A phenylalanine at the end of a helix, flanked by glutamates, marked the site on the HIT family protein of Salinisphaera sp. against which a nanobody was modelled. It offered an aromatic surface with negative charge on either side.

Target sequence: MTPPVRIAPIVLYPEPTPMDINEQLLADCHMLGSLERASVLLHRNASVGWLILVVDTAAIDWHQLDDDEHARVAAQVRALSRFVANEFEADKLNVATLGNQVAQMHIHIIARHRNDPCWPRPVWGNLDQSSDYSATMIATLRDRLVGELGLETAGLA

Starting nanobody: EVQLVESGGGLVQAGGSLRLSCAASGSIDFIFRMGWYRQAPGKQRVVVASINYFGGIKYSNSVKGRFTISRDNAKNTVYLQMNSLKPEDTAVYYCWLREYGGDDYWGQGTQVTVSS

In silico complex, binder last:
């Protein structure tokens, strides 16, 4: 049976896609804005440059994405990875999904530096709580994402 | 306004070491990059080393392996450990920073003199 085709309204100023983001992700992160059926978050631990792409999907694991979702998410991860590598001048990226505590599909994109607090270990379990980012830094990063990736920020404070 | 105060310059014999430090103060929000430039007499000011907030480091080829840059984000302070100094390292060393999304600021400079 062919599922019905849904066509988004033709508008010049599309509303942000409403998605519920897991409360733990919102507690751990700043909401920066959205991309097509995804949200971009900044992890509060400022000792590493750490973005998170939260995918608006029922899938909880990468292999459960259908072909169109998989292609879109891969392109979004690649674009965000390029941004994070350049913006934070990373020596290496760590790109990973875990999901053992928060099942909602989210992909970590982490700038690693050879002198970051836990090199060469992964950040999980090896990173102490640190200072958060300033409101100005968050606003500037958001503006950079708008300009570089077309991040949507309507309604954010 | 932002002020940068360098210290640690001086006279040292070739092969010796010096440690420069630079503390930033004033209306500073988020310092993305800090670093050191130097200017020898009659030459242009050139980069020596820089370090970003997350620990990303760049060195000029002339100092790799001899100089080590570090920073203390809580104190808005950058350090340059200079080992195996050579007479060609003689210059005024300028502290520099760039705020995220914005402005550059410069220190007044500190003299480093390496005698043969």
């Amino acid at each position: 049976m062919t599922p019905p085709v849904r066509i988004a309204p033709i508008v010049l100023y599309p509303e942000p896609t409403p998605m519920d983001i897991n409360e733990q992700l919102l507690a751990d992160c700043h909401m920066l804005g959205s991309l097509e059926r995804a949200s971009v978050l900044l992890h509060r631990n400022a000792s590493v440059g750490w973005l998170i792409l939260v995918v608006d999907t029922a899938a909880i694991d990468w292999h459960q994405l259908d072909d169109d979702e998989h292609a879109r998410v891969a392109a979004q991860v690649r674009a965000l990875s390029r941004f994070v590598a350049n913006e934070f001048e990373a020596d290496k990226l760590n790109v990973a999904t875990l999901g053992n505590q928060v099942a909602q599909m989210h992909i970590h994109i982490i700038a690693r530096h050879r002198n970051d607090p836990c090199w060469p270990r992964p950040v999980w379990g090896n990173l102490d709580q640190s200072s958060d980012y300033s409101a100005t830094m968050i606003a500037t990063l958001r503006d950079r994402l708008v300009g570089e990736l077309g991040l949507e920020t309507a309604g954010l404070a | 306004e932002v002020q940068l105060v360098e210290s640690g310059g001086g006279l040292v014999q070739a092969g010796g070491s010096l440690r420069l430090s630079c503390a930033a103060s004033g209306s500073i929000d988020f310092i993305f990059r800090m670093g050191w430039y130097r200017q020898a007499p009659g030459k242009q000011r050139v980069v020596v080393a820089s370090i970003n907030y997350f620990g990303g480091i760049k060195y000029s080829n002339s100092v790799k392996g001899r100089f080590t840059i570090s920073r203390d984000n809580a104190k808005n302070t950058v350090y340059l450990q200079m080992n195996s100094l050579k007479p060609e390292d003689t210059a005024v060393y300028y502290c520099w920073l760039r705020e995220y999304g914005g402005d550059d600021y410069w220190g007044q400079g500190t003299q480093v003199t390496v005698s043969s």

All structures were computed, and every verdict on binding was a prediction drawn from them rather than a measurement. Numbering ran sequentially along each chain, following no antibody scheme.

That phenylalanine, Phe88, initially touched the binder's Phe32 in CDR1 and Phe54 in CDR2. Beside it, target Glu89 formed a salt bridge with binder Arg33, and target Glu87 a hydrogen bond with binder Tyr100 in CDR3. Each round applied a mutation to the parent, the best design so far.

## Round 1: F30Y

F30Y, in CDR1, was predicted to weaken binding and was dropped. The phenylalanine had rested against target Tyr133 and Met137, whereas tyrosine retained only Met137. Next door, binder Asp29 lost its hydrogen bond to target Ser134. The added hydroxyl may have been hard to accommodate on this largely nonpolar patch.

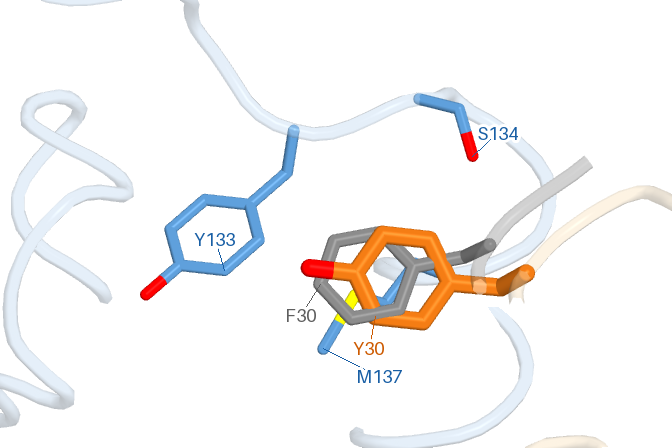
F30Y, with the old side chain in gray, the new one in orange, and target Tyr133, Ser134 and Met137 in blue. Each close-up shows one of several predicted models, with close polar atoms joined by dashes; only those that persist from model to model count as bonds in the text.

## Round 2: D29Y

The adjacent mutation D29Y was expected to reduce affinity, so the parent stood. Aspartate had formed hydrogen bonds with target Ser134 and Thr136. Tyrosine still touched Thr136 but bonded to neither, suggesting that these hydroxyl-bearing residues were better matched by a compact acceptor.

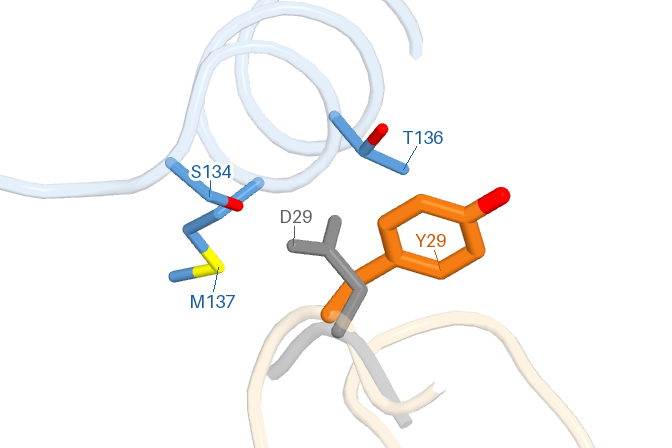
D29Y beside target Ser134, Thr136 and Met137.

## Round 3: F32W

F32W, also in CDR1, was predicted to strengthen binding, and this design became the parent. Old and new rings both lay against target Phe88, so the contacts alone did not explain the gain. The broader indole may have covered that aromatic surface more fully.

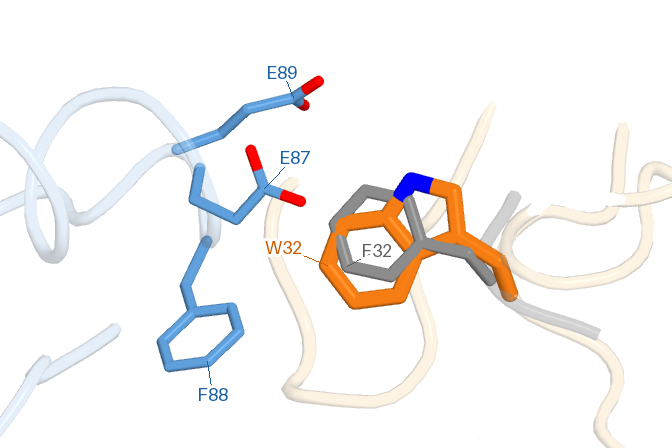
F32W beside target Glu87, Phe88 and Glu89.

## Round 4: Y100I

In CDR3, Y100I was predicted to be damaging and was discarded. Tyrosine had hydrogen-bonded to target Glu87 while lying across Met137, Thr140 and Leu141. Isoleucine met Thr136, Met137 and Thr140, giving up Glu87 and Leu141. Among other shifts, binder Trp32 left target Phe88 for Met137, so part of the cost may have arisen elsewhere in the interface.

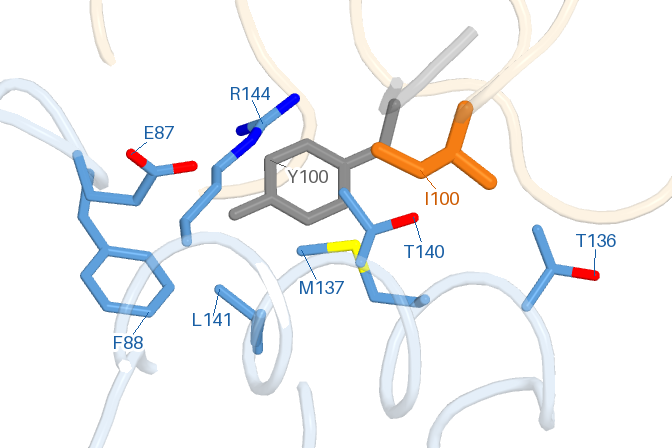
Y100I among target Glu87, Phe88, Thr136, Met137, Thr140 and Leu141.

## Round 5: Y53H

Y53H, in CDR2, was predicted to be tolerated, with no clear gain, and was not adopted. Histidine exchanged the tyrosine's packing against target Ala46 for a hydrogen bond to that residue's backbone. Binder Lys58 gained a salt bridge to target Glu89, and the backbone of binder Phe54 bonded to target His113. These polar contacts perhaps only repaid the cost of displacing water.

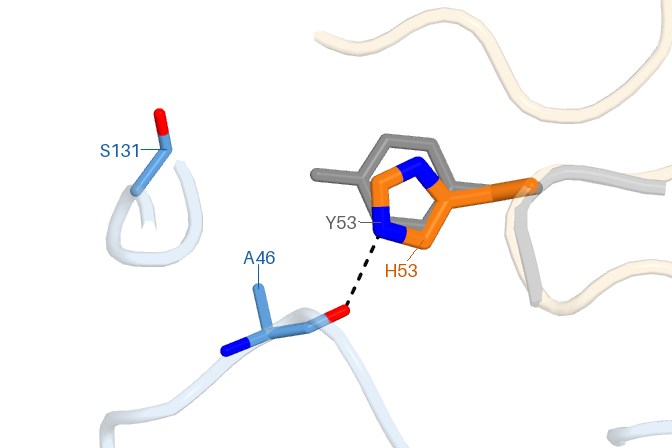
Y53H near target Ala46 and Ser131.

## Round 6: Y100L

Y100L was expected to leave affinity about unchanged, and the parent was retained. Leucine lost target Glu87 and Met137 but kept Thr140 and Leu141 and reached Arg144. CDR1 also shifted: Asp29 traded its bond to target Ser134 for a backbone bond to Thr136, and Phe30 left target Tyr133 for Thr140 and Leu141.

The Glu87 hydrogen bond thus appeared dispensable. Unlike isoleucine, both leucine and tyrosine reached Leu141 and left binder Trp32 on target Phe88, which may have mattered more.

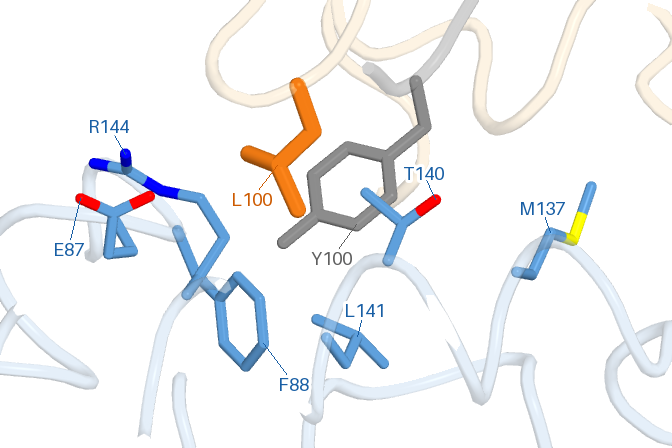
Y100L among target Glu87, Met137, Thr140, Leu141 and Arg144.

## Round 7: G55D

The CDR2 mutation G55D was predicted to weaken binding and was set aside. Aspartate preserved glycine's backbone hydrogen bond to target Asn115 and added packing there, while binder Trp32 and Lys58 gained contacts with target Glu89. However, binder Asn52 lost its bond to the backbone of target Phe88. The loop may have needed a conformation most easily adopted by glycine.

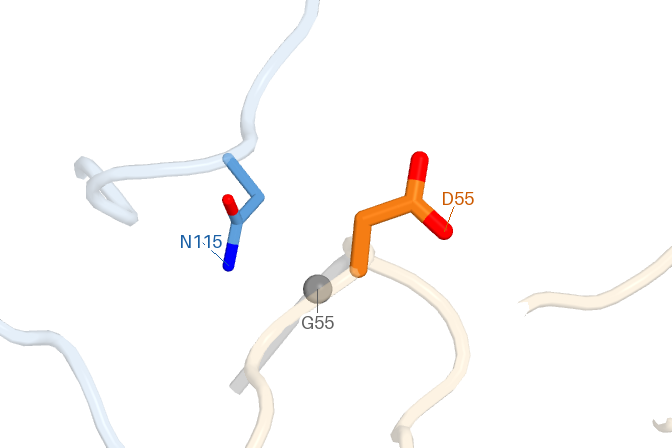
G55D beside target Asn115.

## Round 8: D29I

Reduced affinity was expected from D29I, which was not kept. Isoleucine maintained contact with target Thr136, but its hydrocarbon side chain could not bond to Ser134. As with tyrosine, a bulkier residue seemed a poor substitute for aspartate at the start of a target helix, where negative charge is often favorable.

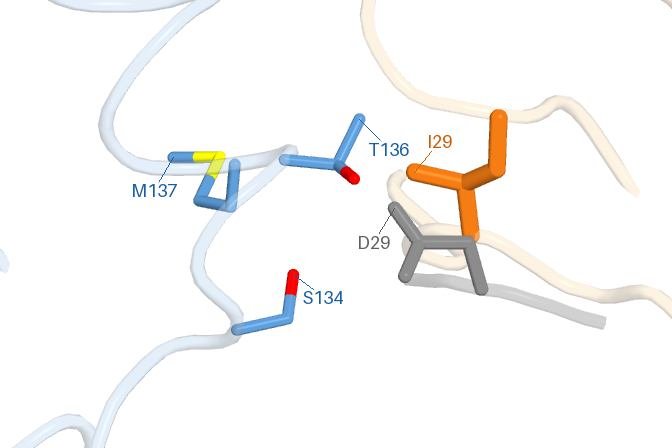
D29I beside target Ser134, Thr136 and Met137.

## Round 9: F54L

F54L, in CDR2, was predicted to be damaging, and phenylalanine stayed. Its ring had nestled among target Ser47, Val48, Gly49, Phe88, His113 and Tyr133. Leucine made a backbone hydrogen bond to His113 but packed only against Val48, Gly49 and Phe88, probably leaving the pocket underfilled.

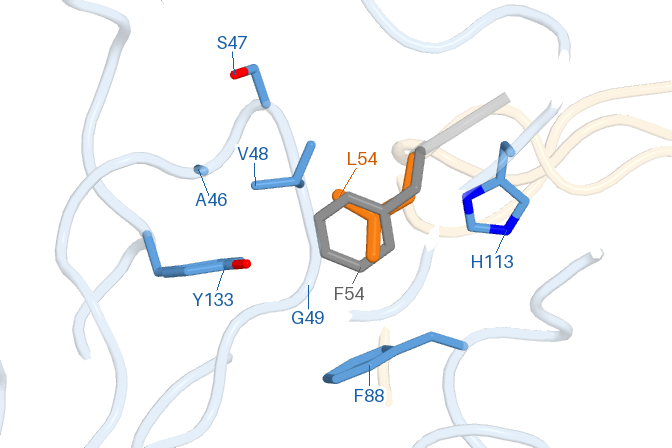
F54L among target Ser47, Val48, Gly49, Phe88, His113 and Tyr133.

## Round 10: Y53F

Y53F was predicted to be neutral and did not displace the parent. Phenylalanine leaned on target Ala46 as tyrosine had, and changes elsewhere, including a salt bridge from binder Lys58 to target Glu89, brought no net benefit. Together with the histidine result, this suggested that the position accepted various rings and had little use for the hydroxyl.

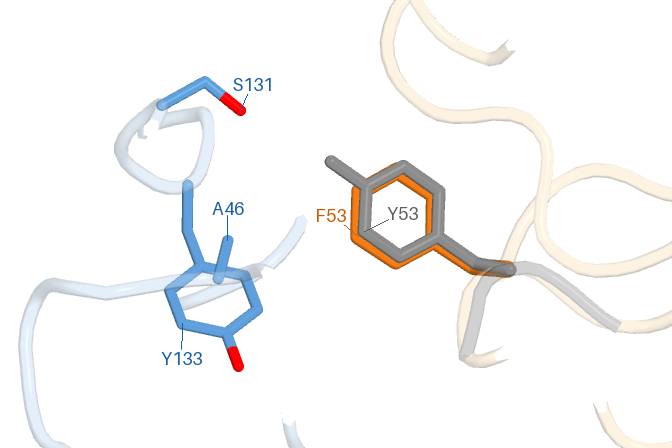
Y53F near target Ala46, Ser131 and Tyr133.

## Round 11: G55P

G55P was expected to reduce affinity and was rejected. Proline touched target Asn115, but the backbone hydrogen bond that glycine had made to it disappeared. Proline lacks an amide hydrogen and restricts the backbone. Since aspartate had kept the bond and still fared poorly, loss of glycine's conformational freedom was the likelier common cause.

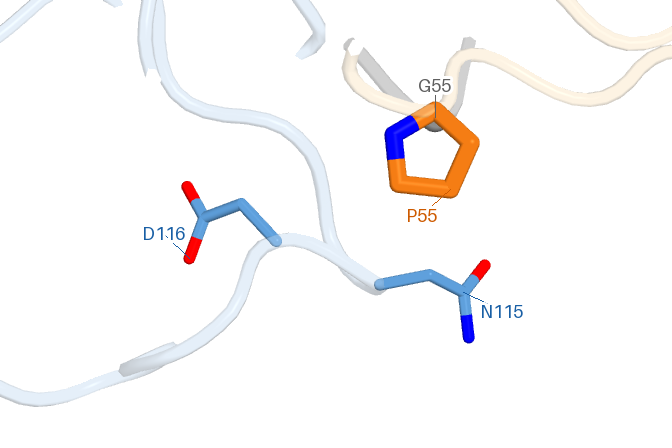
G55P beside target Asn115 and Asp116.

## Round 12: F30L

Weaker binding was predicted for F30L, leaving the parent in place. Like tyrosine before it, leucine held on to target Met137 but lost Tyr133. An unsubstituted phenyl ring seemed the best of these shapes for spanning that patch from CDR1.

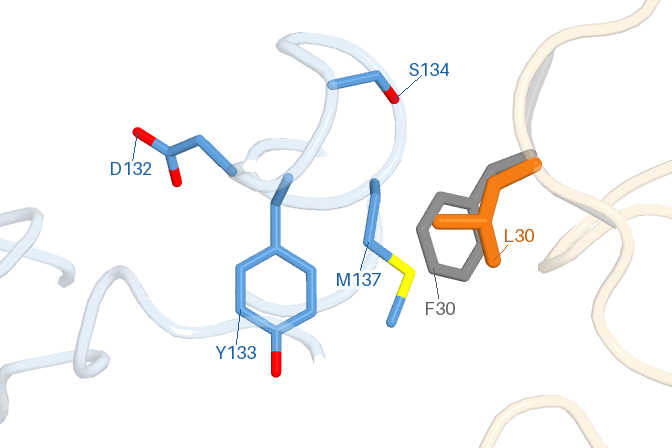
F30L near target Asp132, Tyr133, Ser134 and Met137.

## Round 13: W32Y

W32Y was predicted to be severely damaging, so tryptophan remained. Tyrosine formed a hydrogen bond to the backbone of target Glu87 but abandoned Phe88, and binder Phe54 lost contact with target His113. Both phenylalanine and tryptophan had engaged Phe88, implying that a polar bond was poor compensation for that aromatic contact.

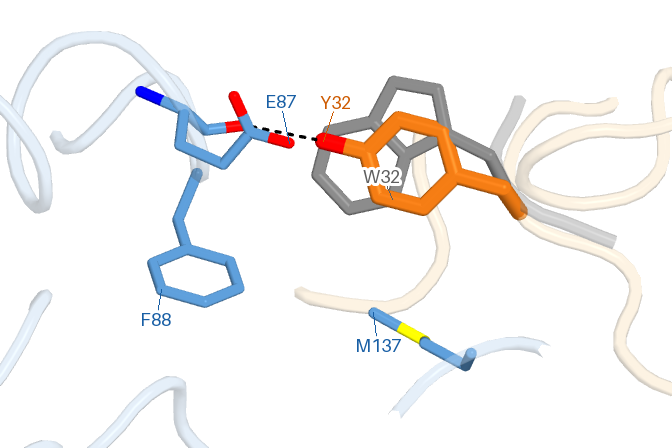
W32Y near target Glu87, Phe88 and Met137.

## Round 14: G56S

G56S, in CDR2, was expected to enhance affinity and was carried forward. Glycine had only grazed target His113 and Asn115. Serine sat against target Glu89 and hydrogen-bonded to it, while binder Tyr100 gained contact with target Arg144. The small hydroxyl donor probably gave the carboxylate another partner without crowding the loop.

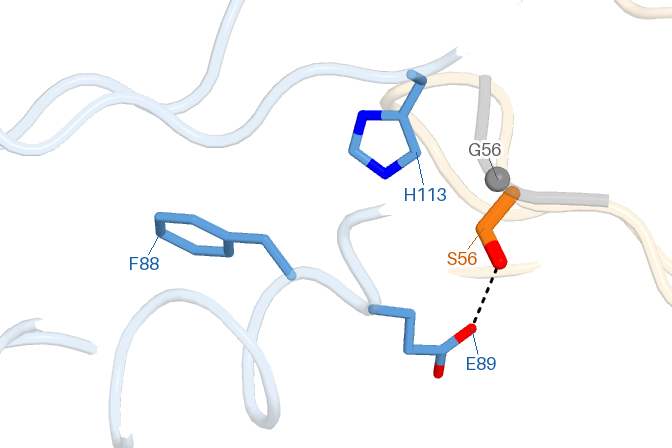
G56S near target Phe88, Glu89 and His113.

## Round 15: F54Y

F54Y was predicted to weaken binding greatly and was discarded. Tyrosine kept most of the pocket contacts, but a hydrogen bond to target Tyr133 replaced the packing there. Binder Asn52 lost its bond to the backbone of target Phe88, and binder Ser56 no longer packed against target Glu89. The pocket apparently could not admit a hydroxyl without disturbing CDR2.

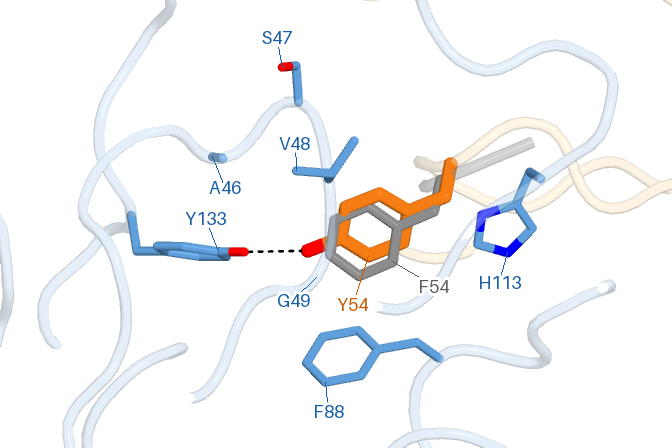
F54Y among target Ser47, Val48, Gly49, Phe88, His113 and Tyr133.

## What the predictions favored

The best design combined F32W and G56S. It was predicted to bind far more strongly than the starting nanobody, and its interface was modelled with confidence.

Final nanobody: EVQLVESGGGLVQAGGSLRLSCAASGSIDFIWRMGWYRQAPGKQRVVVASINYFGSIKYSNSVKGRFTISRDNAKNTVYLQMNSLKPEDTAVYYCWLREYGGDDYWGQGTQVTVSS

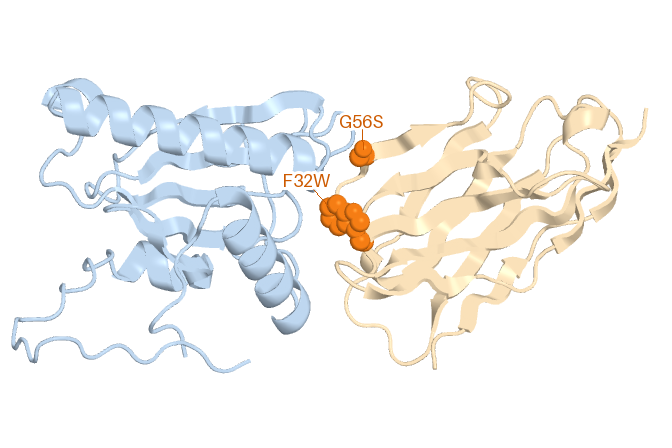
The final complex, with the target in pale blue, the binder in pale orange, and the side chains introduced by F32W and G56S as orange spheres.

The predictions favored a binder with a closely fitted aromatic core: Trp32 against target Phe88, Phe54 in the adjoining pocket, and Phe30 across target Tyr133 and Met137. Polar binder residues surrounded it, with Arg33 and Ser56 engaging target Glu89, Asn52 the backbone of target Phe88, and Asp29 target Ser134, although Arg33 and Asn52 were never varied. Binder position 55 did best as glycine, position 100 accepted tyrosine or leucine reaching target Leu141, and position 53 took any ring tried.

The changes to avoid in the binder were tyrosine at position 30 and especially at 32 or 54, leucine at 30 or 54, bulky hydrophobic residues at 29, isoleucine at 100, and aspartate or proline at 55. An added hydrogen bond was predicted to help where a small side chain supplied it and the aromatic core stayed intact.